# Mutating a helical minibinder against a Vibrio LuxR-type domain

The starting design is a 65-residue minibinder of three helices, modelled against an HTH luxR-type domain-containing protein from Vibrio. Nothing here is assayed: every structure and every effect on binding is a model's prediction.

Target sequence: MSAIFCEIGYHKARECFPELSERQFQCLMLYSLGVSYSDIGIKMECNYQSVQNTMSRMLAKFSVGSVPELRMVFFLRVMMR

Starting design: MSEEELLEIAERQIDEFLSKNPSPESIKLLEKAIDEVEEKVKKNPKPIAIRFLNFLKRILKRHQQ

In silico complex, binder last:
């Protein structure tokens, strides 16, 4: 099943985050688009805890204090590209 | 997906993120984001960036009252 970004949007957004692994980027993108951790886990074939760990590791990488703040980072890079 | 569609998604998700009693840290992040977008608009005033800037400023104003 195609995600909202599976074609043009995915490629454009992916290029904005060269420092992220494919797994990290997919978690960030899906979360930023409003997908729940549970549904992210289903889409990525991993459990809820794995999603939570992936998102938490990105906090330090982008110097933000909480996971919801990562959405601002995501859209700033994608929109300002 | 078009830039307009992406902007609409961004506006919806950011509005939702900041509508539930945003923390002082989230407000500071919004202020920093506005500063960053303002600088980019000064260098390259693209219509989509100007729309995004105006949206961010509108959200900030809502939470400063």

All three binder helices meet a largely hydrophobic surface near the target's C-terminus. Helix 1 lies along the target's Phe75 and Met79, reaching Pro68 and Glu69. Helix 2 covers the target's Met72, Leu76 and Met80, while helix 3 rests on its Met79 and Met80. This design is the current lead at the outset.

## L56R

The binder's Leu56, in helix 3, has no steady contact with the target. Against the target, L56R makes for a worse predicted binder. The mutant has no reliable docked position, so contacts cannot explain the result, though a charge here may disturb hydrophobic packing.

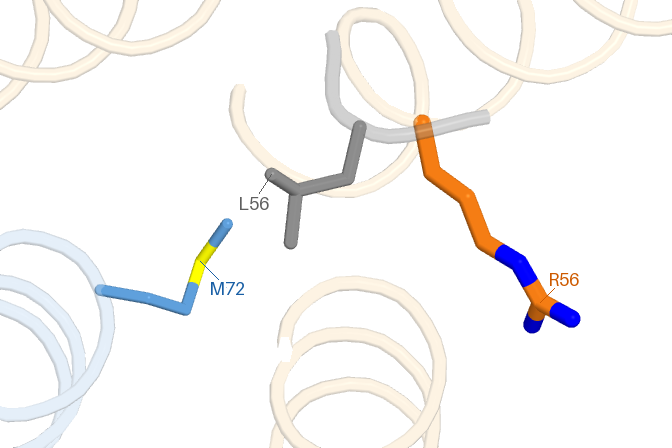
L56R, overlaid on the earlier design's pose near the target's Met72, with the old side chain gray, the new one orange and target residues blue. Here and below, any dashes link polar atoms that lie close in one sampled model; the description keeps to bonds found in a majority of the models.

## F17L and E25N

The binder's Phe17, in helix 1, packs against the target's Pro68 and Glu69, and Glu25, in helix 2, grazes that same glutamate. Next to the current lead, the F17L/E25N mutant is predicted to bind far better.

Leu17 keeps both contacts and adds the target's Met72, while Asn25 hydrogen-bonds to the target's Glu69. Replacing an acid with a neutral donor plausibly relieves repulsion, and leucine may fit more easily than the ring, but their contributions cannot be separated. Both mutations carry forward.

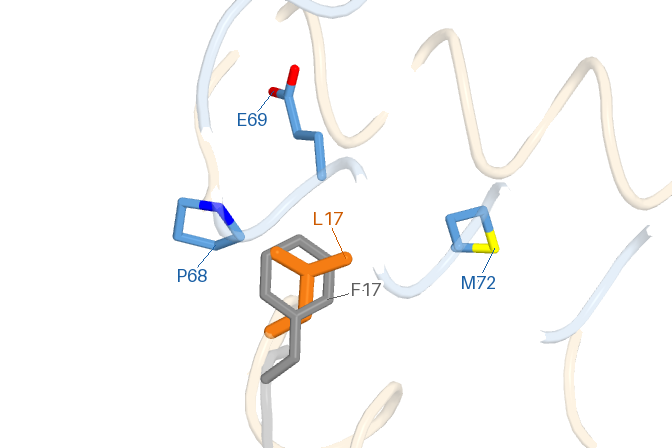
F17L with the target's Pro68, Glu69 and Met72.

## L29Y and A49L

The binder's Leu29, in helix 2, touches the target's Val64 and Glu69; Ala49, in helix 3, only brushes the target's Met80. Checked in silico, the pair looks like a downgrade.

Tyr29 trades the target's Glu69 for Met72 and Val73, and Leu49 remains marginal. The binder's Asn25 loses its hold on the target's Glu69, perhaps displaced by the added bulk.

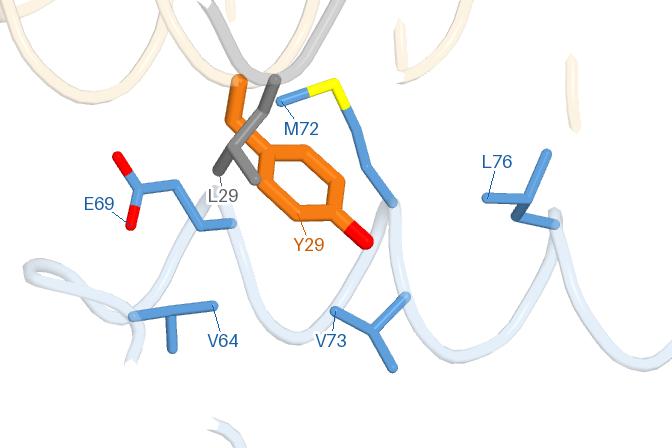
L29Y with the target's Val64, Glu69, Met72, Val73 and Leu76.

## I9F

The binder's Ile9, in helix 1, rests on the target's Leu33. I9F makes for a far worse binder in the model.

Phe9 also reaches the target's Phe75, but the binder's Ile14 leaves the target's Met72 and the binder's Leu29 leaves the target's Val64. A rigid ring may fit here only by unsettling other packing.

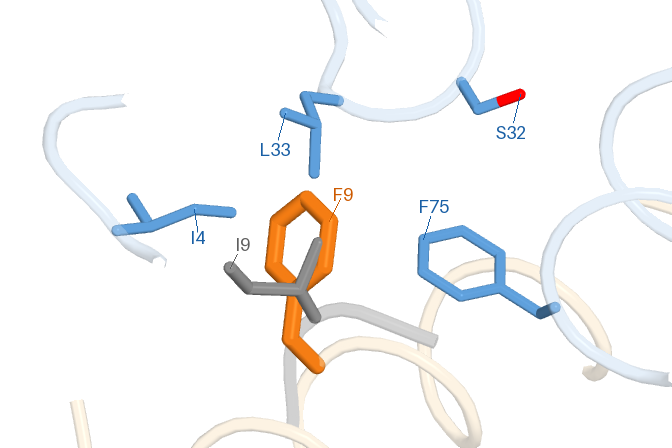
I9F with the target's Ile4, Ser32, Leu33 and Phe75.

## S23L and N25R

The binder's Ser23, in the loop before helix 2, and Asn25 both hydrogen-bond to the target's Glu69. Next to the current lead, this mutant is expected to bind far worse.

Leu23 makes no lasting contact. Arg25 forms a salt bridge with the target's Glu69 and a hydrogen bond to the backbone of its Gly65. The flexible arginine apparently cannot make up for losing the short polar side chains, though either mutation could be responsible.

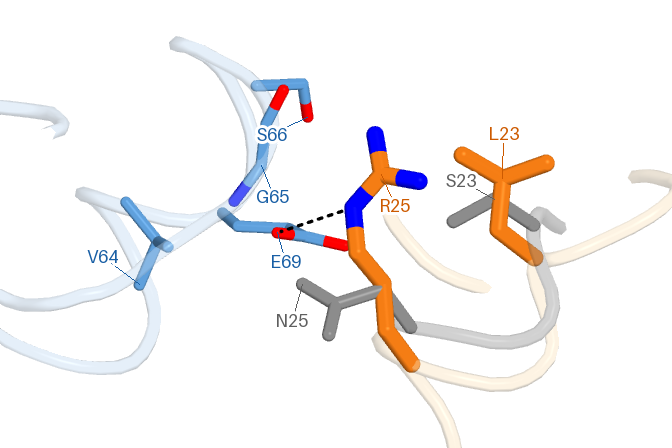
N25R and S23L with the target's Val64, Gly65, Ser66 and Glu69.

## I9L and S26A

The binder's Ile9 contacts the target's Leu33, while Ser26, in helix 2, hydrogen-bonds to the target's Glu69 through both side chain and backbone. In silico, I9L with S26A looks like a downgrade.

Leu9 adds the target's Phe75, which the binder's Ile14 loses, and Ala26 scarcely reaches the target's Glu69. The missing hydrogen bonds are a likely cost, but the leucine's share is unknown.

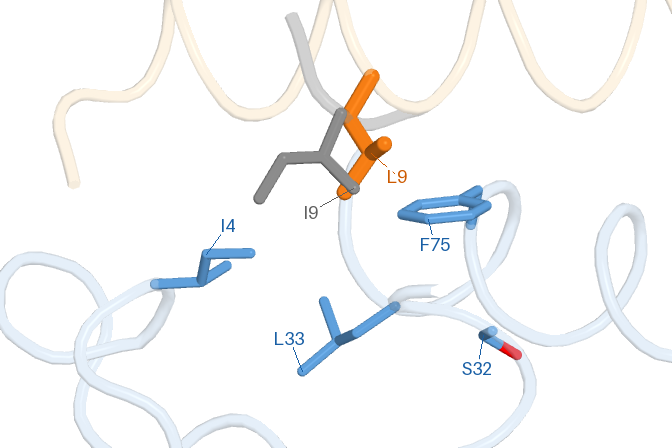
I9L with the target's Ile4, Ser32, Leu33 and Phe75.

## Q13Y

The binder's Gln13, in helix 1, hydrogen-bonds to the target's Arg71 and packs against that residue and Phe75. Against the target, Q13Y makes for a better predicted binder.

Tyr13 gives up the hydrogen bond, keeps both packing partners and adds the target's Gly34. A broad ring probably covers the arginine and neighbouring phenylalanine better than an amide does. Q13Y joins the current lead.

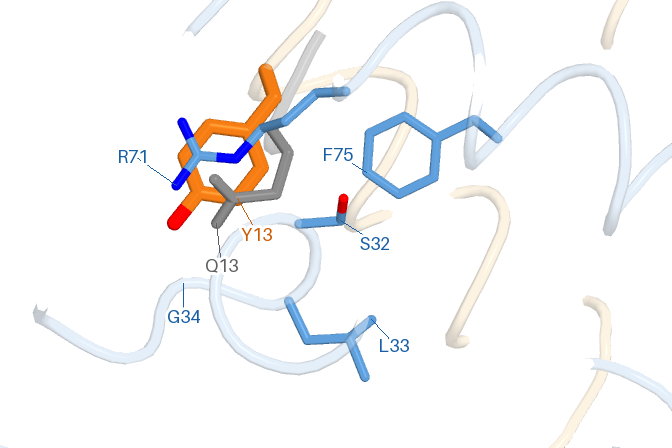
Q13Y with the target's Leu33, Gly34, Arg71 and Phe75.

## S26A

The binder's Ser26, still hydrogen-bonded to the target's Glu69, now changes alone. Next to the current lead, the S26A mutant is predicted to bind worse.

Ala26 loses both the side-chain and backbone bonds, and no other contacts change. This suggests that the hydroxyl helps hold the start of helix 2 against the carboxylate.

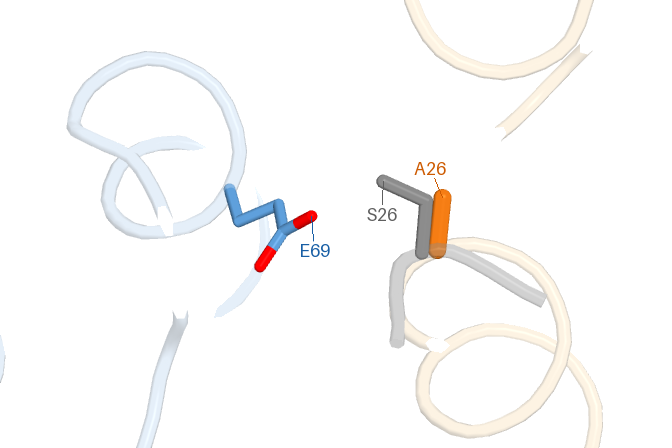
S26A with the target's Glu69.

## I9F alongside Tyr13

In the current lead, the binder's Ile9 touches the target's Leu33 and Phe75. Checked computationally, I9F looks like a large downgrade.

Phe9 keeps both partners, but its helix rearranges its contacts. The binder's Tyr13 leaves the target's Gly34 and bonds to the Pro68 backbone, while the binder's Ile14 and Leu17 lose the target's Met72 and Glu69, respectively. The ring again seems too bulky.

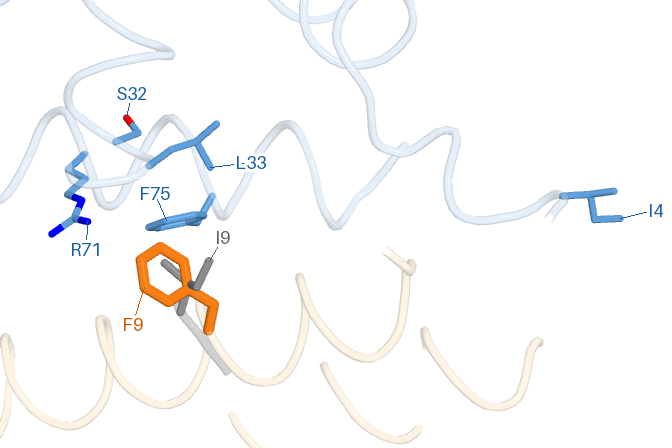
I9F with the target's Leu33, Arg71 and Phe75.

## S26A and I48V

The binder's Ser26 bonds to the target's Glu69, and Ile48, in helix 3, sits on the target's Met79. Together, S26A and I48V make for a far worse modelled binder.

Both shortened side chains barely reach their partners, and the binder's Tyr13 comes off the target's Phe75. Since the drop exceeds that of S26A alone, isoleucine's extra carbon probably supplies useful packing.

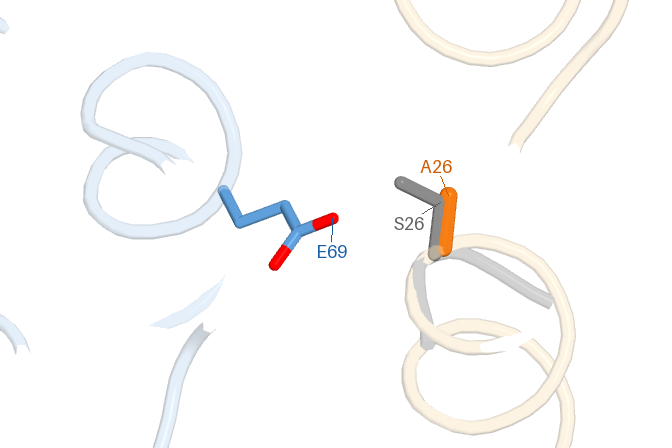
S26A with the target's Glu69.

## M1Y

The binder's N-terminal Met1 lightly touches the target's Ile4, Phe5 and Cys6. Next to the current lead, the M1Y mutant is expected to bind far worse.

Tyr1 settles on the target's Leu33. The binder's Leu6 and Tyr13 both lose the target's Phe75, and Leu6 also loses the target's Met79. The new peripheral contact may pull helix 1 from its central ones.

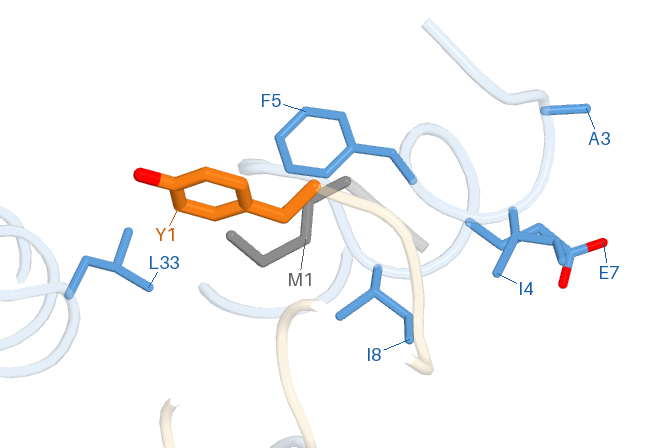
M1Y with the target's Ile4, Phe5, Ile8 and Leu33.

## L6Y and P22M

The binder's Leu6, in helix 1, nestles against the target's Phe75, Val78 and Met79; its loop residue Pro22 has no regular partner. In silico, the pair looks like a large downgrade.

Tyr6 contacts the target's Phe5 and Phe75, and Met22 reaches the target's Met72. However, the binder's Leu7 loses the target's Met79 and the binder's Tyr13 loses the target's Phe75. Tyrosine may crowd helix 1, and removing proline may loosen the loop.

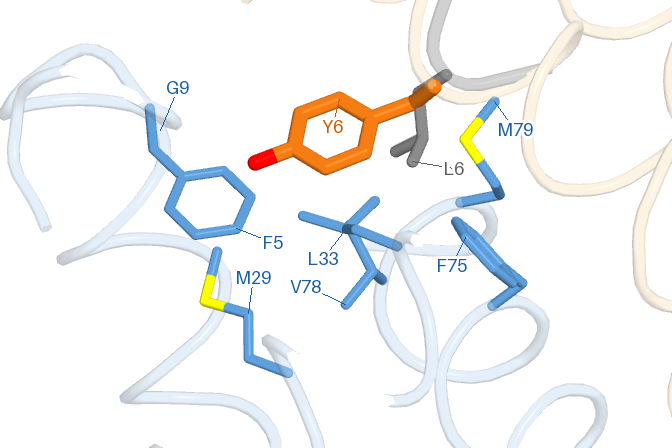
L6Y with the target's Phe5, Phe75, Val78 and Met79.

## I14A and V37L

The binder's Ile14, in helix 1, spans the target's Met72 and Phe75, and Val37, in helix 2, touches the target's Met80. These mutations make for a worse predicted binder.

Leu37 keeps its partner, but Ala14 only skims the target's Met72. Lost hydrophobic bulk is the likelier cause, despite a new salt bridge from the binder's Glu16 to the target's Arg71.

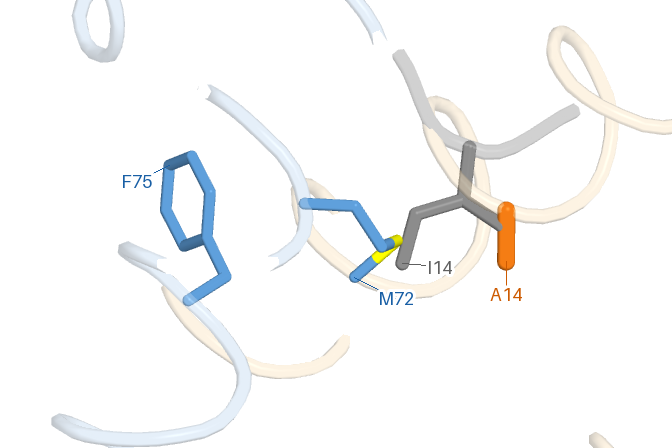
I14A with the target's Met72 and Phe75.

## Y13F and L17Q

The binder's Tyr13 covers the target's Gly34, Arg71 and Phe75, while Leu17 meets the target's Pro68 and Glu69. Next to the current lead, this mutant is modelled to bind far worse.

Phe13 keeps its contacts and adds the target's Leu33; Gln17 swaps the target's Glu69 for Met72. A polar amide between proline and methionine may be costly, though the missing tyrosine hydroxyl could also matter.

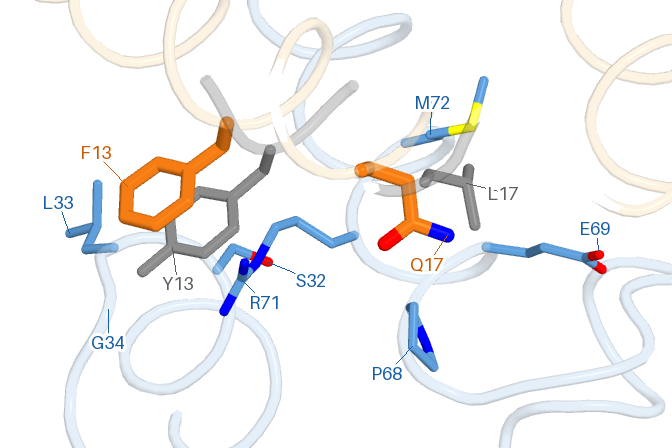
Y13F and L17Q with the target's Leu33, Gly34, Pro68, Glu69, Arg71 and Met72.

## L6Y and I14S

The binder's Leu6 contacts the target's Phe75, Val78 and Met79, and Ile14 contacts the target's Met72 and Phe75. Checked in silico, the combination looks like a large downgrade.

The binder shifts on the target. Tyr6 gains the target's Phe74 but loses Met79, Ser14 has no steady contact, and the binder's Leu17 leaves the target's Pro68 and Glu69. Enlarging one aliphatic anchor while making another small and polar probably unseats helix 1.

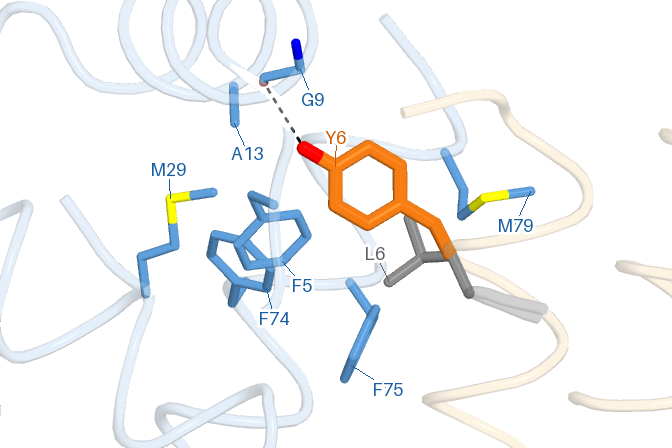
L6Y with the target's Phe5, Phe74, Phe75 and Met79.

## I9M and V37L

The binder's Ile9 packs against the target's Leu33 and Phe75, and Val37 against the target's Met80. I9M with V37L makes for a better predicted binder.

Both new residues keep the same partners. The binder's Leu29 and Leu56 gain the target's Val73 and Leu76, respectively, while some contacts elsewhere lapse. Flexible methionine may adapt where a ring cannot, and leucine may fill more space, but neither is tested alone. Both carry forward.

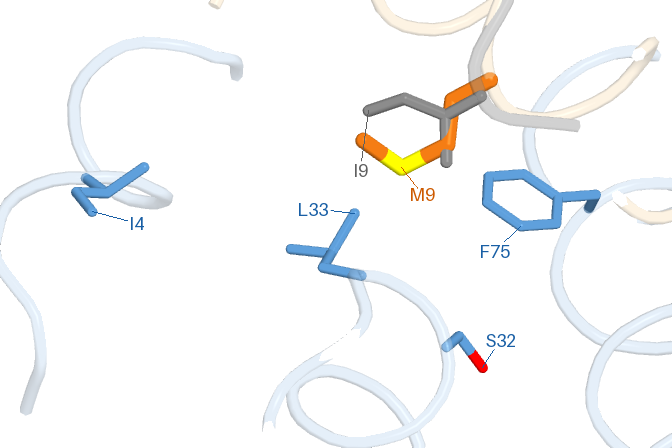
I9M with the target's Ile4, Ser32, Leu33 and Phe75.

## M9F and P22M

The binder's Met9 lies against the target's Leu33 and Phe75, while Pro22 has no consistent contact. Next to the current lead, the mutant is predicted to bind far worse.

Phe9 retains only the target's Phe75, Met22 finds no partner, and the binder's Ile48 loses the target's Met79. This fits the earlier phenylalanine results, although removing proline may contribute.

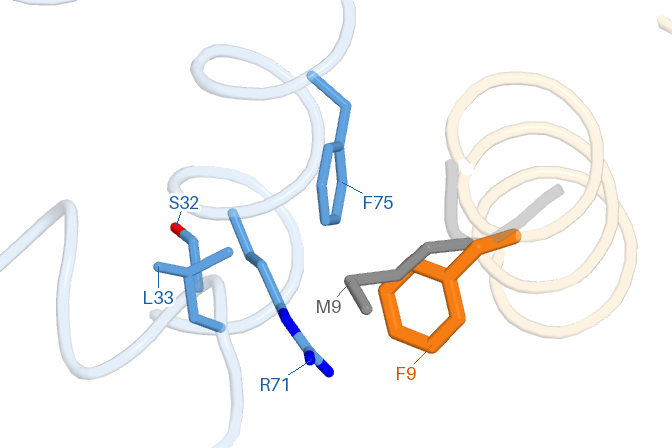
M9F with the target's Ser32, Leu33, Arg71 and Phe75.

## The final design

The best design carries I9M, Q13Y, F17L, E25N and V37L. It is predicted to bind far better than the start, with a confidently modelled interface.

Final sequence: MSEEELLEMAERYIDELLSKNPSPNSIKLLEKAIDELEEKVKKNPKPIAIRFLNFLKRILKRHQQ

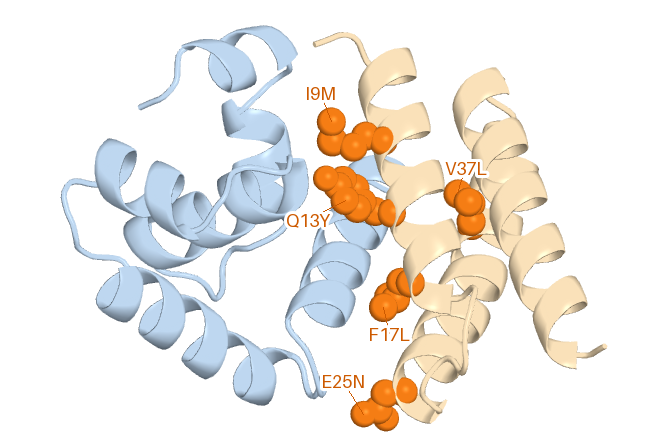
The final complex, with the target pale blue, the binder pale orange and side chains that differ from the start as orange spheres.

## What this target wants

The predictions favor close hydrophobic coverage of the target's Met72, Phe75, Leu76, Met79 and Met80. On binder helix 1, that means leucine at 6 and 17, a flexible methionine at 9, tyrosine at 13 against the target's Arg71 and Phe75, and probably isoleucine at 14. The binder's Leu29, Leu37, Ile48, Phe52 and Leu56 complete the surface.

Near the target's Glu69, the predictions favor small, neutral polar residues: the binder's Ser23, Asn25 and Ser26. Ser26 has the clearest support from a single mutation, although only Ser23 hydrogen-bonds to that glutamate in the final model.

The predictions disfavor phenylalanine at binder position 9, tyrosine at 1, arginine at 56 and alanine at 26. Paired mutations also caution against tyrosine at 6 or 29, shorter side chains at 14 or 48, glutamine at 17 and replacing the binder's Pro22. A new contact appears to be worth little if it displaces the central packing.